# Reading a minibinder's interface, one variant at a time

We start with an 86-residue minibinder set against a bacterial protein containing an AMP-activated protein kinase glycogen-binding domain.

Target: MKKSDSNKKKSVEFRLQAEPGKNIFVAGTFNNWNPIKMKQTDKGGGLYTITFHLPPGSHEYKFVVDDDWQIDSKNPETVQNAFGSMNSIVTL

Starting design: GVKEVATIKMKIPNPNDPEGPLQEKTFRIFLDKEKKTLIAENVELGETAQFTFEQIKDVASGKIKKIGDLTPENAKQLLEVVEENQ

Backbone model:
């Protein structure tokens, strides 16, 4: 009984605060590391968001800010990657 | 399915000195020809990364500057493995 009810997809919102006018994307295991553009959702305040519906489990990701790949500074959970750097991780 | 096809050495940043010289690390390379993907396992860390053949080609050619931490230099090495095991 224990695991079967947790396999439904869950809504996950990724959020990043950056200067307005930057090109902001998210990439991760869920989109095969192909960056997808995030939407600025406040009026000139620099808040960028995007929502995915992801299955249960761990999902690794990074933000891309003007071609700079970086972890999510507001998410304390990271995992070391194969290239001697860190990815952010969310577990659902 | 997935088959191990090579062991190569690639230069990657040192996590303890990211602005310092690159370090040479050993990677086991696996291909999934059905999915057209490559898996690179860092032997020391036991961590893996997965890329499609198209992603490797795009980074190696400079069409894309990088994907995650995959640099053009490393992508060119991975592309050689892909092409040698076609």
């Amino acid at each position: 009984m224990k695991k079967s009810d947790s396999n439904k997809k869950k809504s996950v919102e990724f959020r990043l605060q950056a200067e307005p006018g930057k090109n902001i994307f998210v990439a991760g295991t869920f989109n095969n590391w192909n960056p997808i553009k995030m939407k600025q959702t406040d009026k000139g305040g620099g808040l960028y968001t995007i929502t995915f519906h992801l299955p249960p489990g761990s999902h690794e990701y990074k933000f891309v800010v003007d071609d700079d790949w970086q972890i999510d500074s507001k998410n304390p959970e990271t995992v070391q990657n194969a290239f001697g750097s860190m990815n952010s991780i969310v577990t659902l | 399915g997935v088959k191990e096809v090579a062991t190569i050495k690639m230069k990657i940043p040192n996590p303890n000195d990211p602005e310092g010289p690159l370090q040479e690390k050993t990677f086991r390379i696996f291909l999934d020809k059905e999915k057209k993907t490559l898996i690179a396992e860092n032997v020391e860390l036991g961590e893996t990364a997965q890329f499609t053949f198209e992603q490797i080609k795009d980074v190696a050619s400079g069409k894309i500057k990088k994907i995650g931490d995959l640099t053009p230099e490393n992508a060119k090495q991975l592309l050689e493995v892909v092409e040698e095991n076609q």

The binder gathers around the target's stretch from Gln80 to Gly84, with its Ile12, Ala49 and Phe51 against target Phe83. Binder Asp69 pairs with target Lys62, binder Gln55 reaches Asn32 and Asn34, and binder Lys65 and Lys66 meet Asp67 and Trp69.

Every structure and binding effect here comes from computation, not measurement. Each variant is compared with the best design so far, the reference, and changes are always to the binder.

## 1. Gln50→Ile, Asp69→Leu and Asn74→Ile

Asp69 forms a salt bridge with target Lys62, hydrogen-bonds to Asn81 and rests against Phe83. Asn74 grazes Phe83, and Gln50 has no steady partner. The variant ranks far worse, with no reliable placement on the target. Losing Asp69's polar contacts is a plausible cause, but the changes are not separated here.

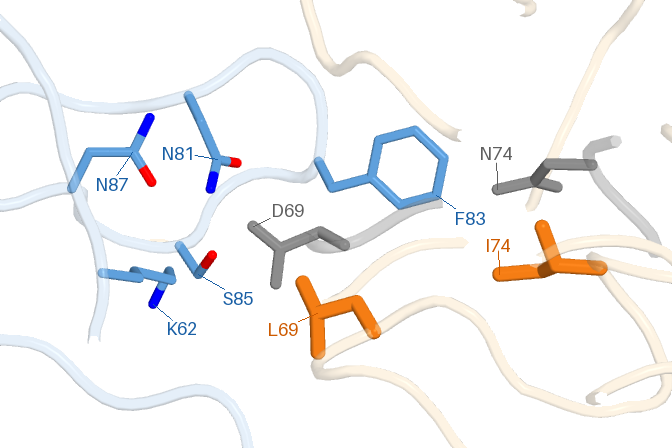
Asp69→Leu and Asn74→Ile near target Lys62, Asn81 and Phe83, with old side chains gray, new ones orange and target residues blue. Here and below, any dashes link polar atoms that lie close in one sampled model; a bond that most other predictions lack is treated as absent in the text.

## 2. Ala49→Leu, Gln50→Thr and Gln55→Arg

Ala49 lies against target Phe83, Gln50 makes no lasting contact, and Gln55 hydrogen-bonds to Asn34 and the Asn32 backbone. We expect a much weaker binder, and its pose is uncertain. Either larger side chain, leucine or arginine, might crowd the interface.

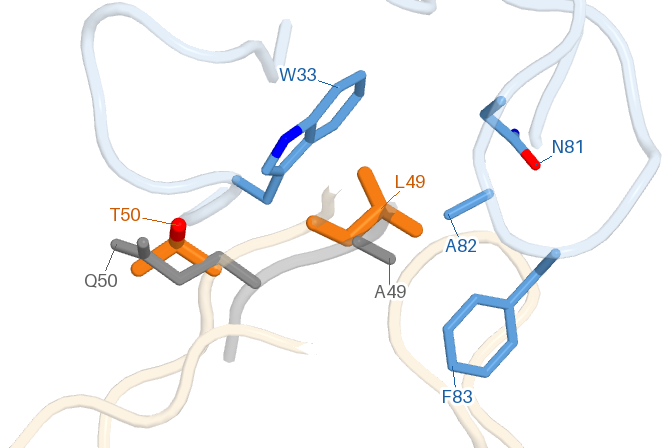
Ala49→Leu and Gln50→Thr near target Trp33, Asn81, Ala82 and Phe83.

## 3. Thr48→Ser

Thr48, on the fourth strand, only brushes target Ala82. The change is predicted to be harmless. Serine brushes it too, so the methyl group seems dispensable. Binder Phe27 and Leu70 gain contact with Phe83, but without a net benefit, and the reference stays.

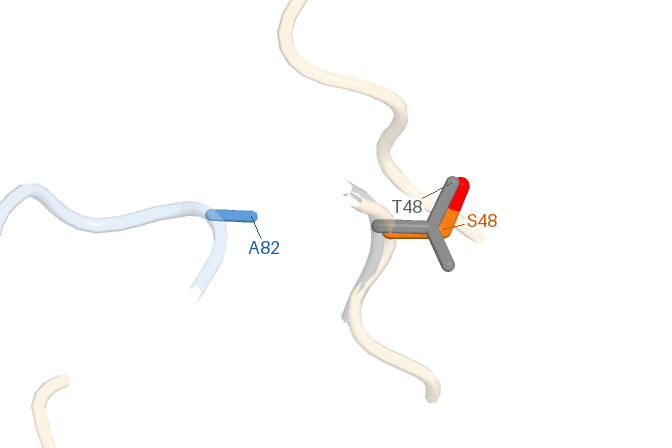
Thr48→Ser beside target Ala82.

## 4. Asp69→Gln

Here the loop residue that pairs with target Lys62 and bonds to Asn81 changes alone. Predicted affinity decreases sharply, and no dependable pose emerges. Glutamine can still hydrogen-bond, but it is longer and neutral, which suggests that aspartate's charge, its short reach, or both matter.

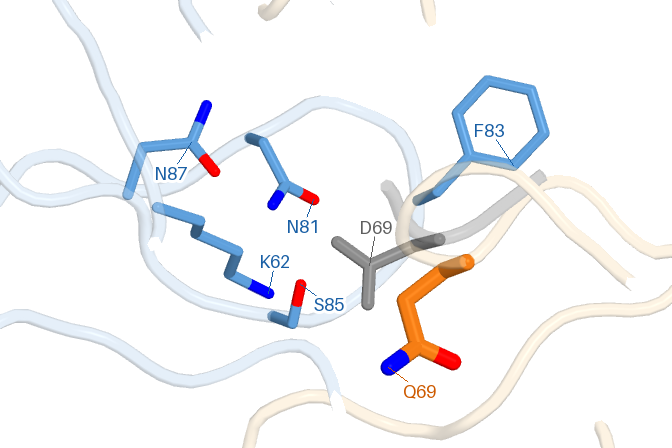
Asp69→Gln with target Lys62, Asn81, Phe83 and Ser85.

## 5. Glu47→Asp, Lys65→Arg and Lys66→Glu

Glu47 lies along target Gln80, Asn81 and Ala82. Lys65 makes a salt bridge with Asp67, and Lys66 leans on Trp69. This combination is expected to hurt badly, leaving the binding mode unresolved. Shortening residue 47 could cost packing, and Glu66 could repel target Asp67, but we cannot apportion blame.

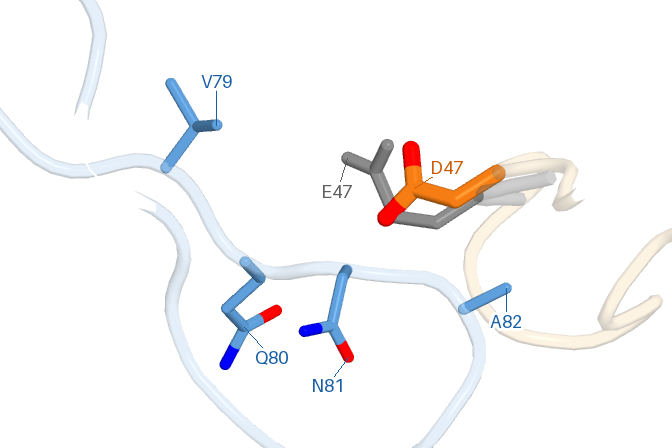
Glu47→Asp beside target Val79, Gln80, Asn81 and Ala82.

## 6. Asn42→Ser

Asn42, on the third strand, touches target Ala82 and hydrogen-bonds to its backbone. The variant ranks worse. Serine keeps the touch but loses the bond, probably because it is too short. A new bond from binder Asp69 to target Ser85 does not compensate.

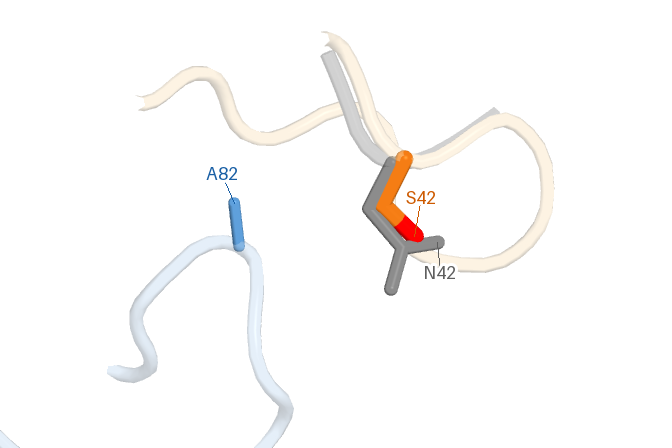
Asn42→Ser beside target Ala82.

## 7. Phe27→Tyr

Phe27, on the second strand, also sits against target Ala82. Predicted affinity increases, and this becomes the reference. Tyrosine keeps the packing and adds a hydrogen bond to the Ala82 backbone, presumably through its hydroxyl. That seems to outweigh the loss of binder Lys65's salt bridge with target Asp67.

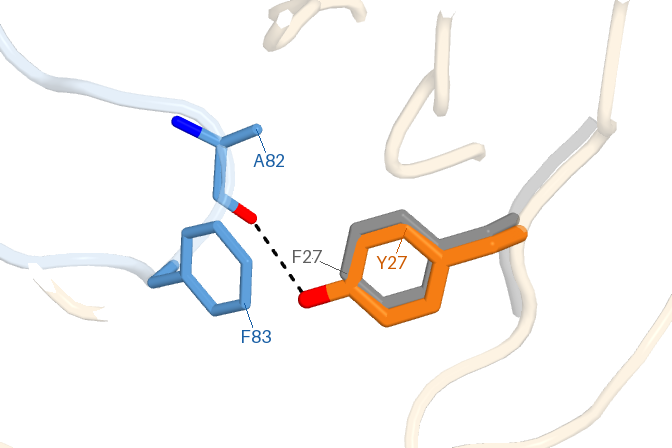
Phe27→Tyr near target Ala82 and Phe83.

## 8. Asp69→Leu

We return to the partner of target Lys62 and Asn81, now with leucine as the only change. It is predicted to be very harmful, and the binder has no convincing pose. Leucine resembles aspartate in shape but offers neither charge nor side-chain hydrogen bonds. Taken with the glutamine result, this points to the carboxylate.

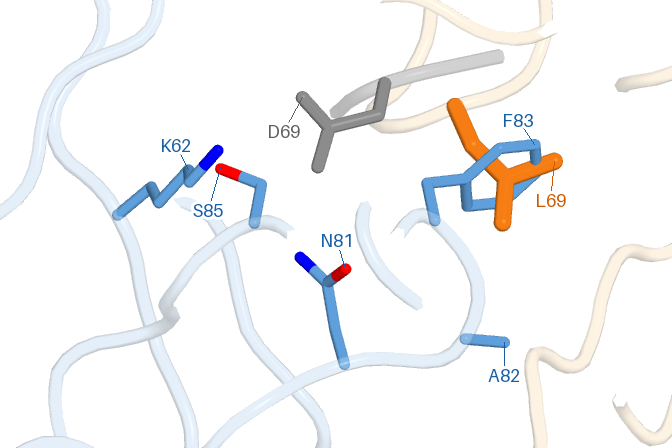
Asp69→Leu, overlaid on the reference pose, with target Lys62, Asn81 and Phe83.

## 9. Gln55→Lys

From the first helix, Gln55 bonds to target Asn34 and the Asn32 backbone. The variant is expected to be a far weaker binder, with no trustworthy placement. An amide both donates and accepts hydrogen bonds, whereas lysine only donates and brings a charge, so it probably cannot reproduce the arrangement.

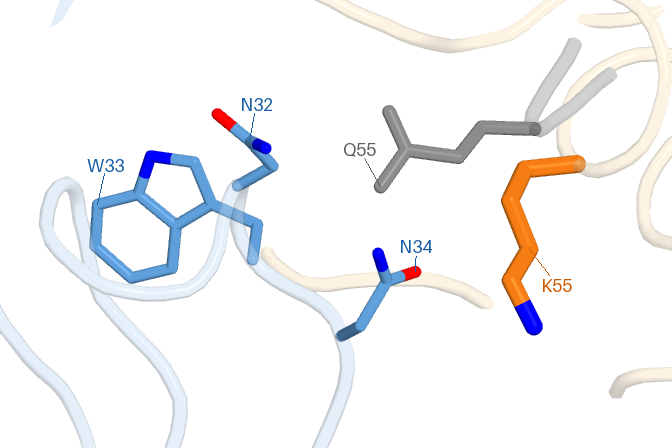
Gln55→Lys beside target Asn32, Trp33 and Asn34.

## 10. Gly68→Gln

Gly68, in a loop, barely reaches target Trp69. Predicted affinity is essentially unchanged. The glutamine settles against Trp33, and binder Pro15 regains contact with Gly84. There is apparently room here but little to earn, so we keep glycine.

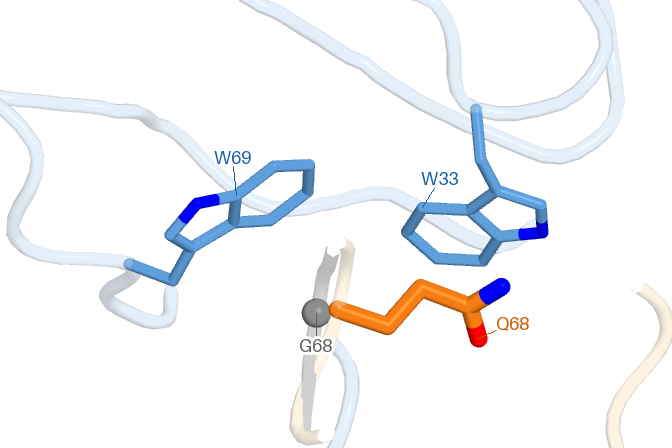
Gly68→Gln near target Trp33 and Trp69.

## 11. Tyr27→Leu, Leu45→Asp and Gln55→Met

Tyr27 bonds to the target's Ala82 backbone, Leu45 rests on Gln80, and Gln55 bonds to Asn32 and Asn34. The result ranks much worse and cannot be placed with confidence. Leucine and methionine cannot supply those hydrogen bonds, and aspartate replaces a nonpolar contact with a charge. Any of these could contribute.

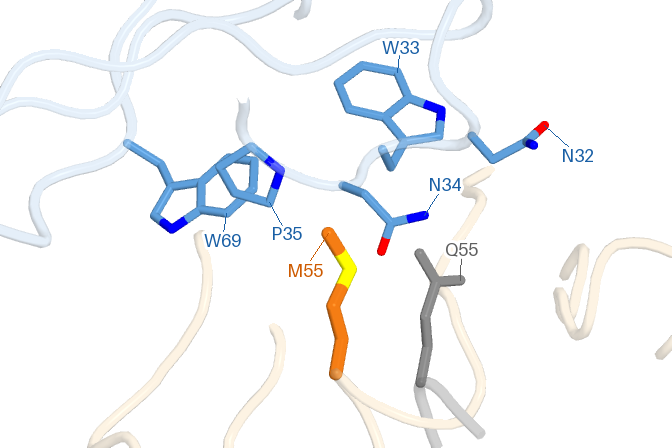
Gln55→Met with target Asn32, Trp33, Asn34 and Trp69.

## 12. Pro15→Asn, Asn42→Ile and Phe51→Val

Pro15 skims target Gly84, Asn42 bonds to the Ala82 backbone, and Phe51 presses on Phe83. Predicted affinity decreases steeply, and the pose is again uncertain. Isoleucine lacks the amide and valine the aromatic ring, so the binder may lose its hold on neighbouring target residues at once.

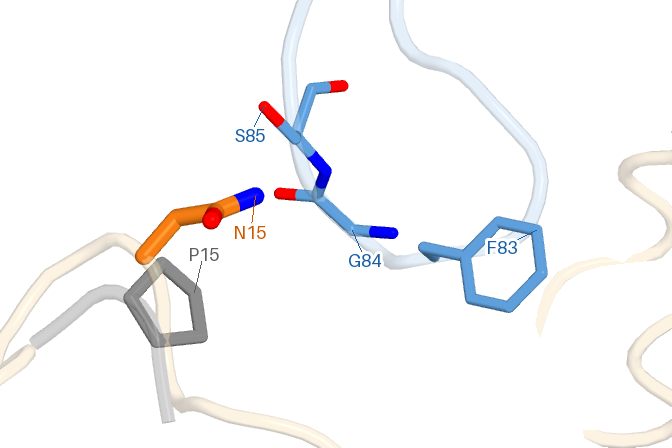
Pro15→Asn, overlaid on the reference pose, near target Phe83, Gly84 and Ser85.

## 13. Glu47→Leu

In the current reference, Glu47 touches target Asn81 and Ala82 without a salt bridge. The change is expected to help, and we carry it forward. Leucine covers both and Gln80 as well, although binder Tyr27 no longer packs against Ala82. A nonpolar side chain probably fits here without the cost of stripping water from an unpaired charge.

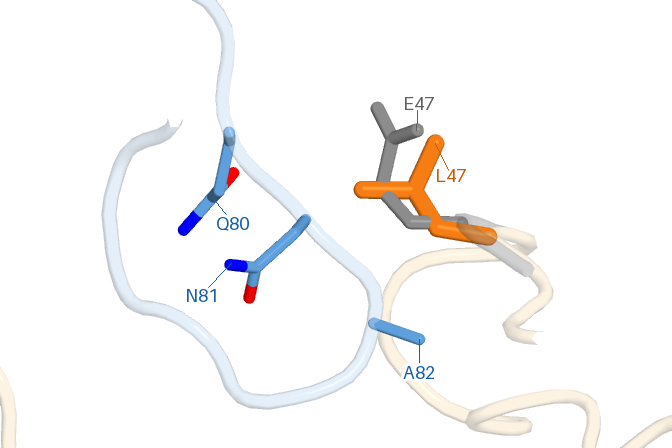
Glu47→Leu against target Gln80, Asn81 and Ala82.

## 14. Leu47→Asn

Now the leucine covering target Gln80, Asn81 and Ala82 gives way to a polar residue of similar size. This one ranks worse. Yet asparagine bonds to the backbones of Gln80 and Asn81 and still touches Ala82, while binder Met10, Ala49 and Asn74 gain contact with Phe83. Those bonds may merely replace bonds to water, leaving nonpolar coverage the better bargain.

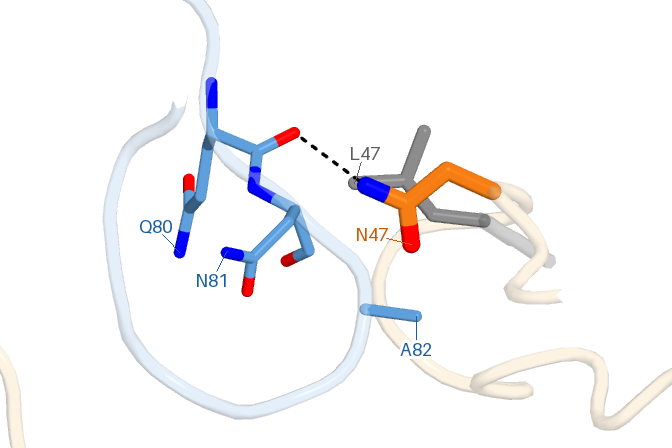
Leu47→Asn against target Gln80, Asn81 and Ala82.

## 15. Pro15→Ala

Pro15 sits in a loop, in faint contact with target Gly84. The variant ranks about level with the reference, which stays. Alanine makes the same faint contact, suggesting that the proline ring contributes little.

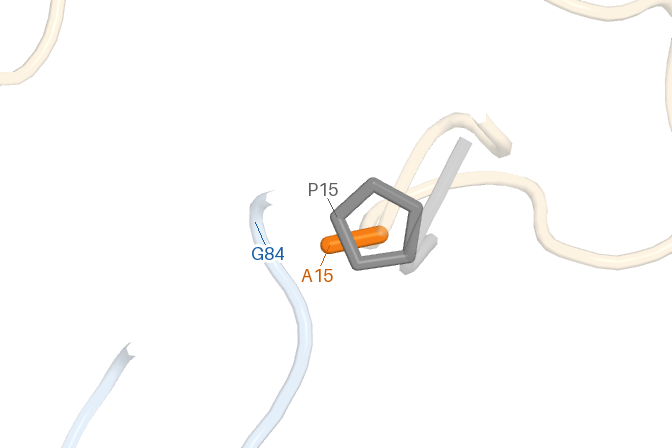
Pro15→Ala beside target Gly84.

## 16. Lys66→Asn

Lys66 lies against target Trp69 and makes a backbone hydrogen bond with it. The change is predicted to be harmless, though it is not adopted. Asparagine only grazes Asp67 and Trp69, so the lost contacts seem to have been worth little.

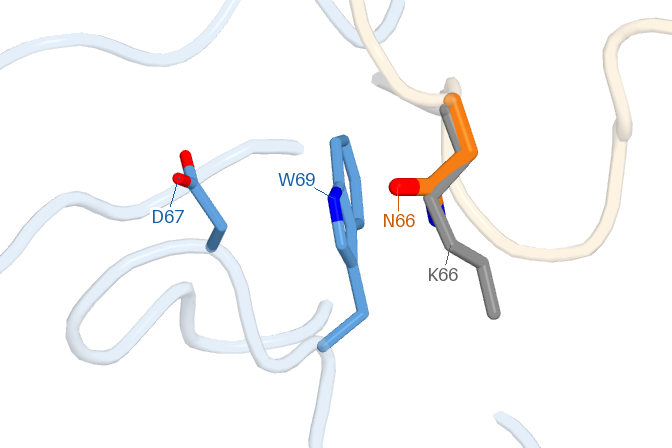
Lys66→Asn near target Asp67 and Trp69.

## 17. Lys66→Gly

This time the side chain lying on target Trp69 is removed altogether. Predicted affinity holds about steady, and the reference stands. Glycine keeps the backbone bond and loses the packing, another sign that the lysine side chain is optional.

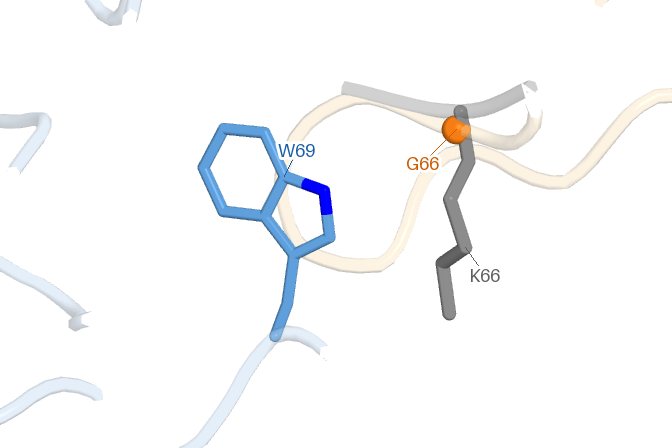
Lys66→Gly beside target Trp69.

## 18. Leu45→Arg, Ala49→Ser and Gln55→His

Leu45 rests on target Gln80, Ala49 now just brushes Ala82 and Phe83, and Gln55 bonds to Asn32 and Asn34. Together the changes are expected to hurt greatly. Arg45 finds no steady partner, and His55 loses the bonds, only skimming its neighbours. Ser49 bonds to the Ala82 backbone and meets Phe83, and binder Met10 and Tyr27 gain packing, but to no avail. The loss at 55 is a likely contributor, given the lysine result.

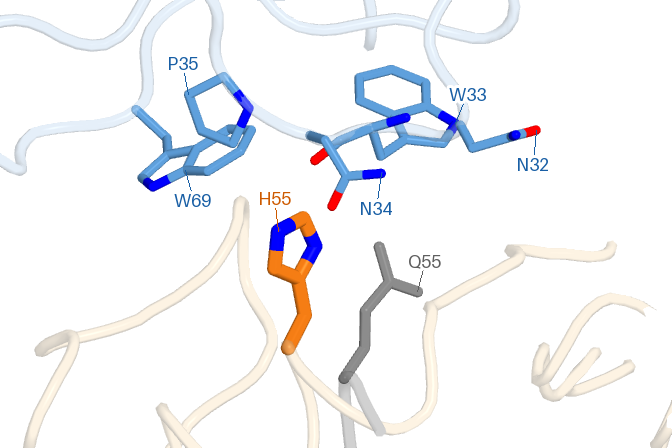
Gln55→His with target Asn32, Trp33, Asn34 and Trp69.

## 19. Pro13→Glu, Phe53→Tyr and Lys66→Arg

Pro13 hardly touches target Phe83, Phe53 has no stable target contact, and Lys66 packs and bonds with Trp69. The variant is expected to be a stronger binder and becomes the reference. Glu13 and Tyr53 remain as peripheral as their predecessors, Arg66 stays on Trp69 without the backbone bond, and binder Pro15 gains contact with Ser85. These contacts do not clearly explain the gain, and no single change can be credited.

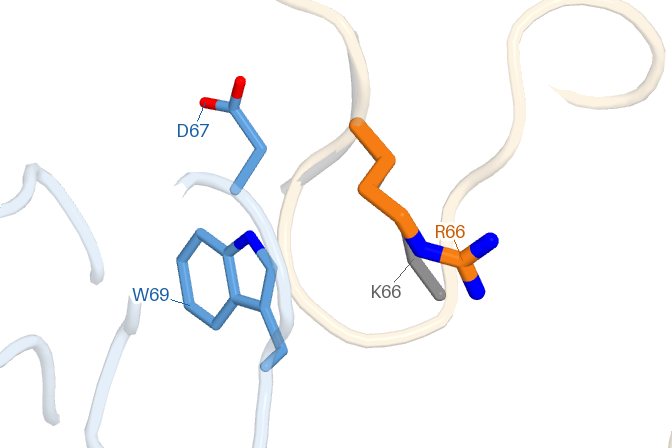
Lys66→Arg near target Asp67 and Trp69.

## What this target wants

That last variant is the best overall. It carries Pro13→Glu, Phe27→Tyr, Glu47→Leu, Phe53→Tyr and Lys66→Arg, ranks far better than the start, and has a confidently predicted interface.

Final design: GVKEVATIKMKIENPNDPEGPLQEKTYRIFLDKEKKTLIAENVELGLTAQFTYEQIKDVASGKIKRIGDLTPENAKQLLEVVEENQ

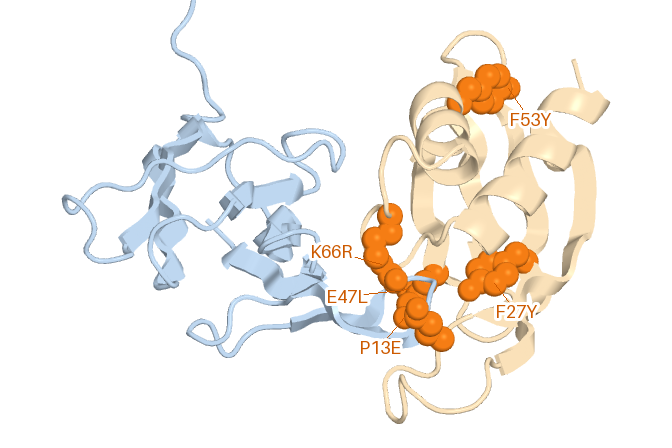
The final complex, with the target pale blue, the binder pale orange and side chains that differ from the start as orange spheres.

The predictions favor a short acid at binder position 69, facing target Lys62, Asn81 and Ser85, and glutamine at 55, facing Asn32 and Asn34. Every variant that replaces either ranks far worse. They also favor side chains able to reach and bond to the target's Ala82 backbone: tyrosine at 27 and asparagine at 42.

At binder position 47, they prefer nonpolar leucine over glutamate or asparagine. Binder Ile12 and Phe51 against target Phe83, and Leu45 against Gln80, complete the packing, though none is tested alone. Binder positions 15, 48, 66 and 68 tolerate the single changes tried.

What the predictions discourage is neutralizing position 69, giving up the amide at 42 or 55, and trading nonpolar coverage at 47 for extra hydrogen bonds.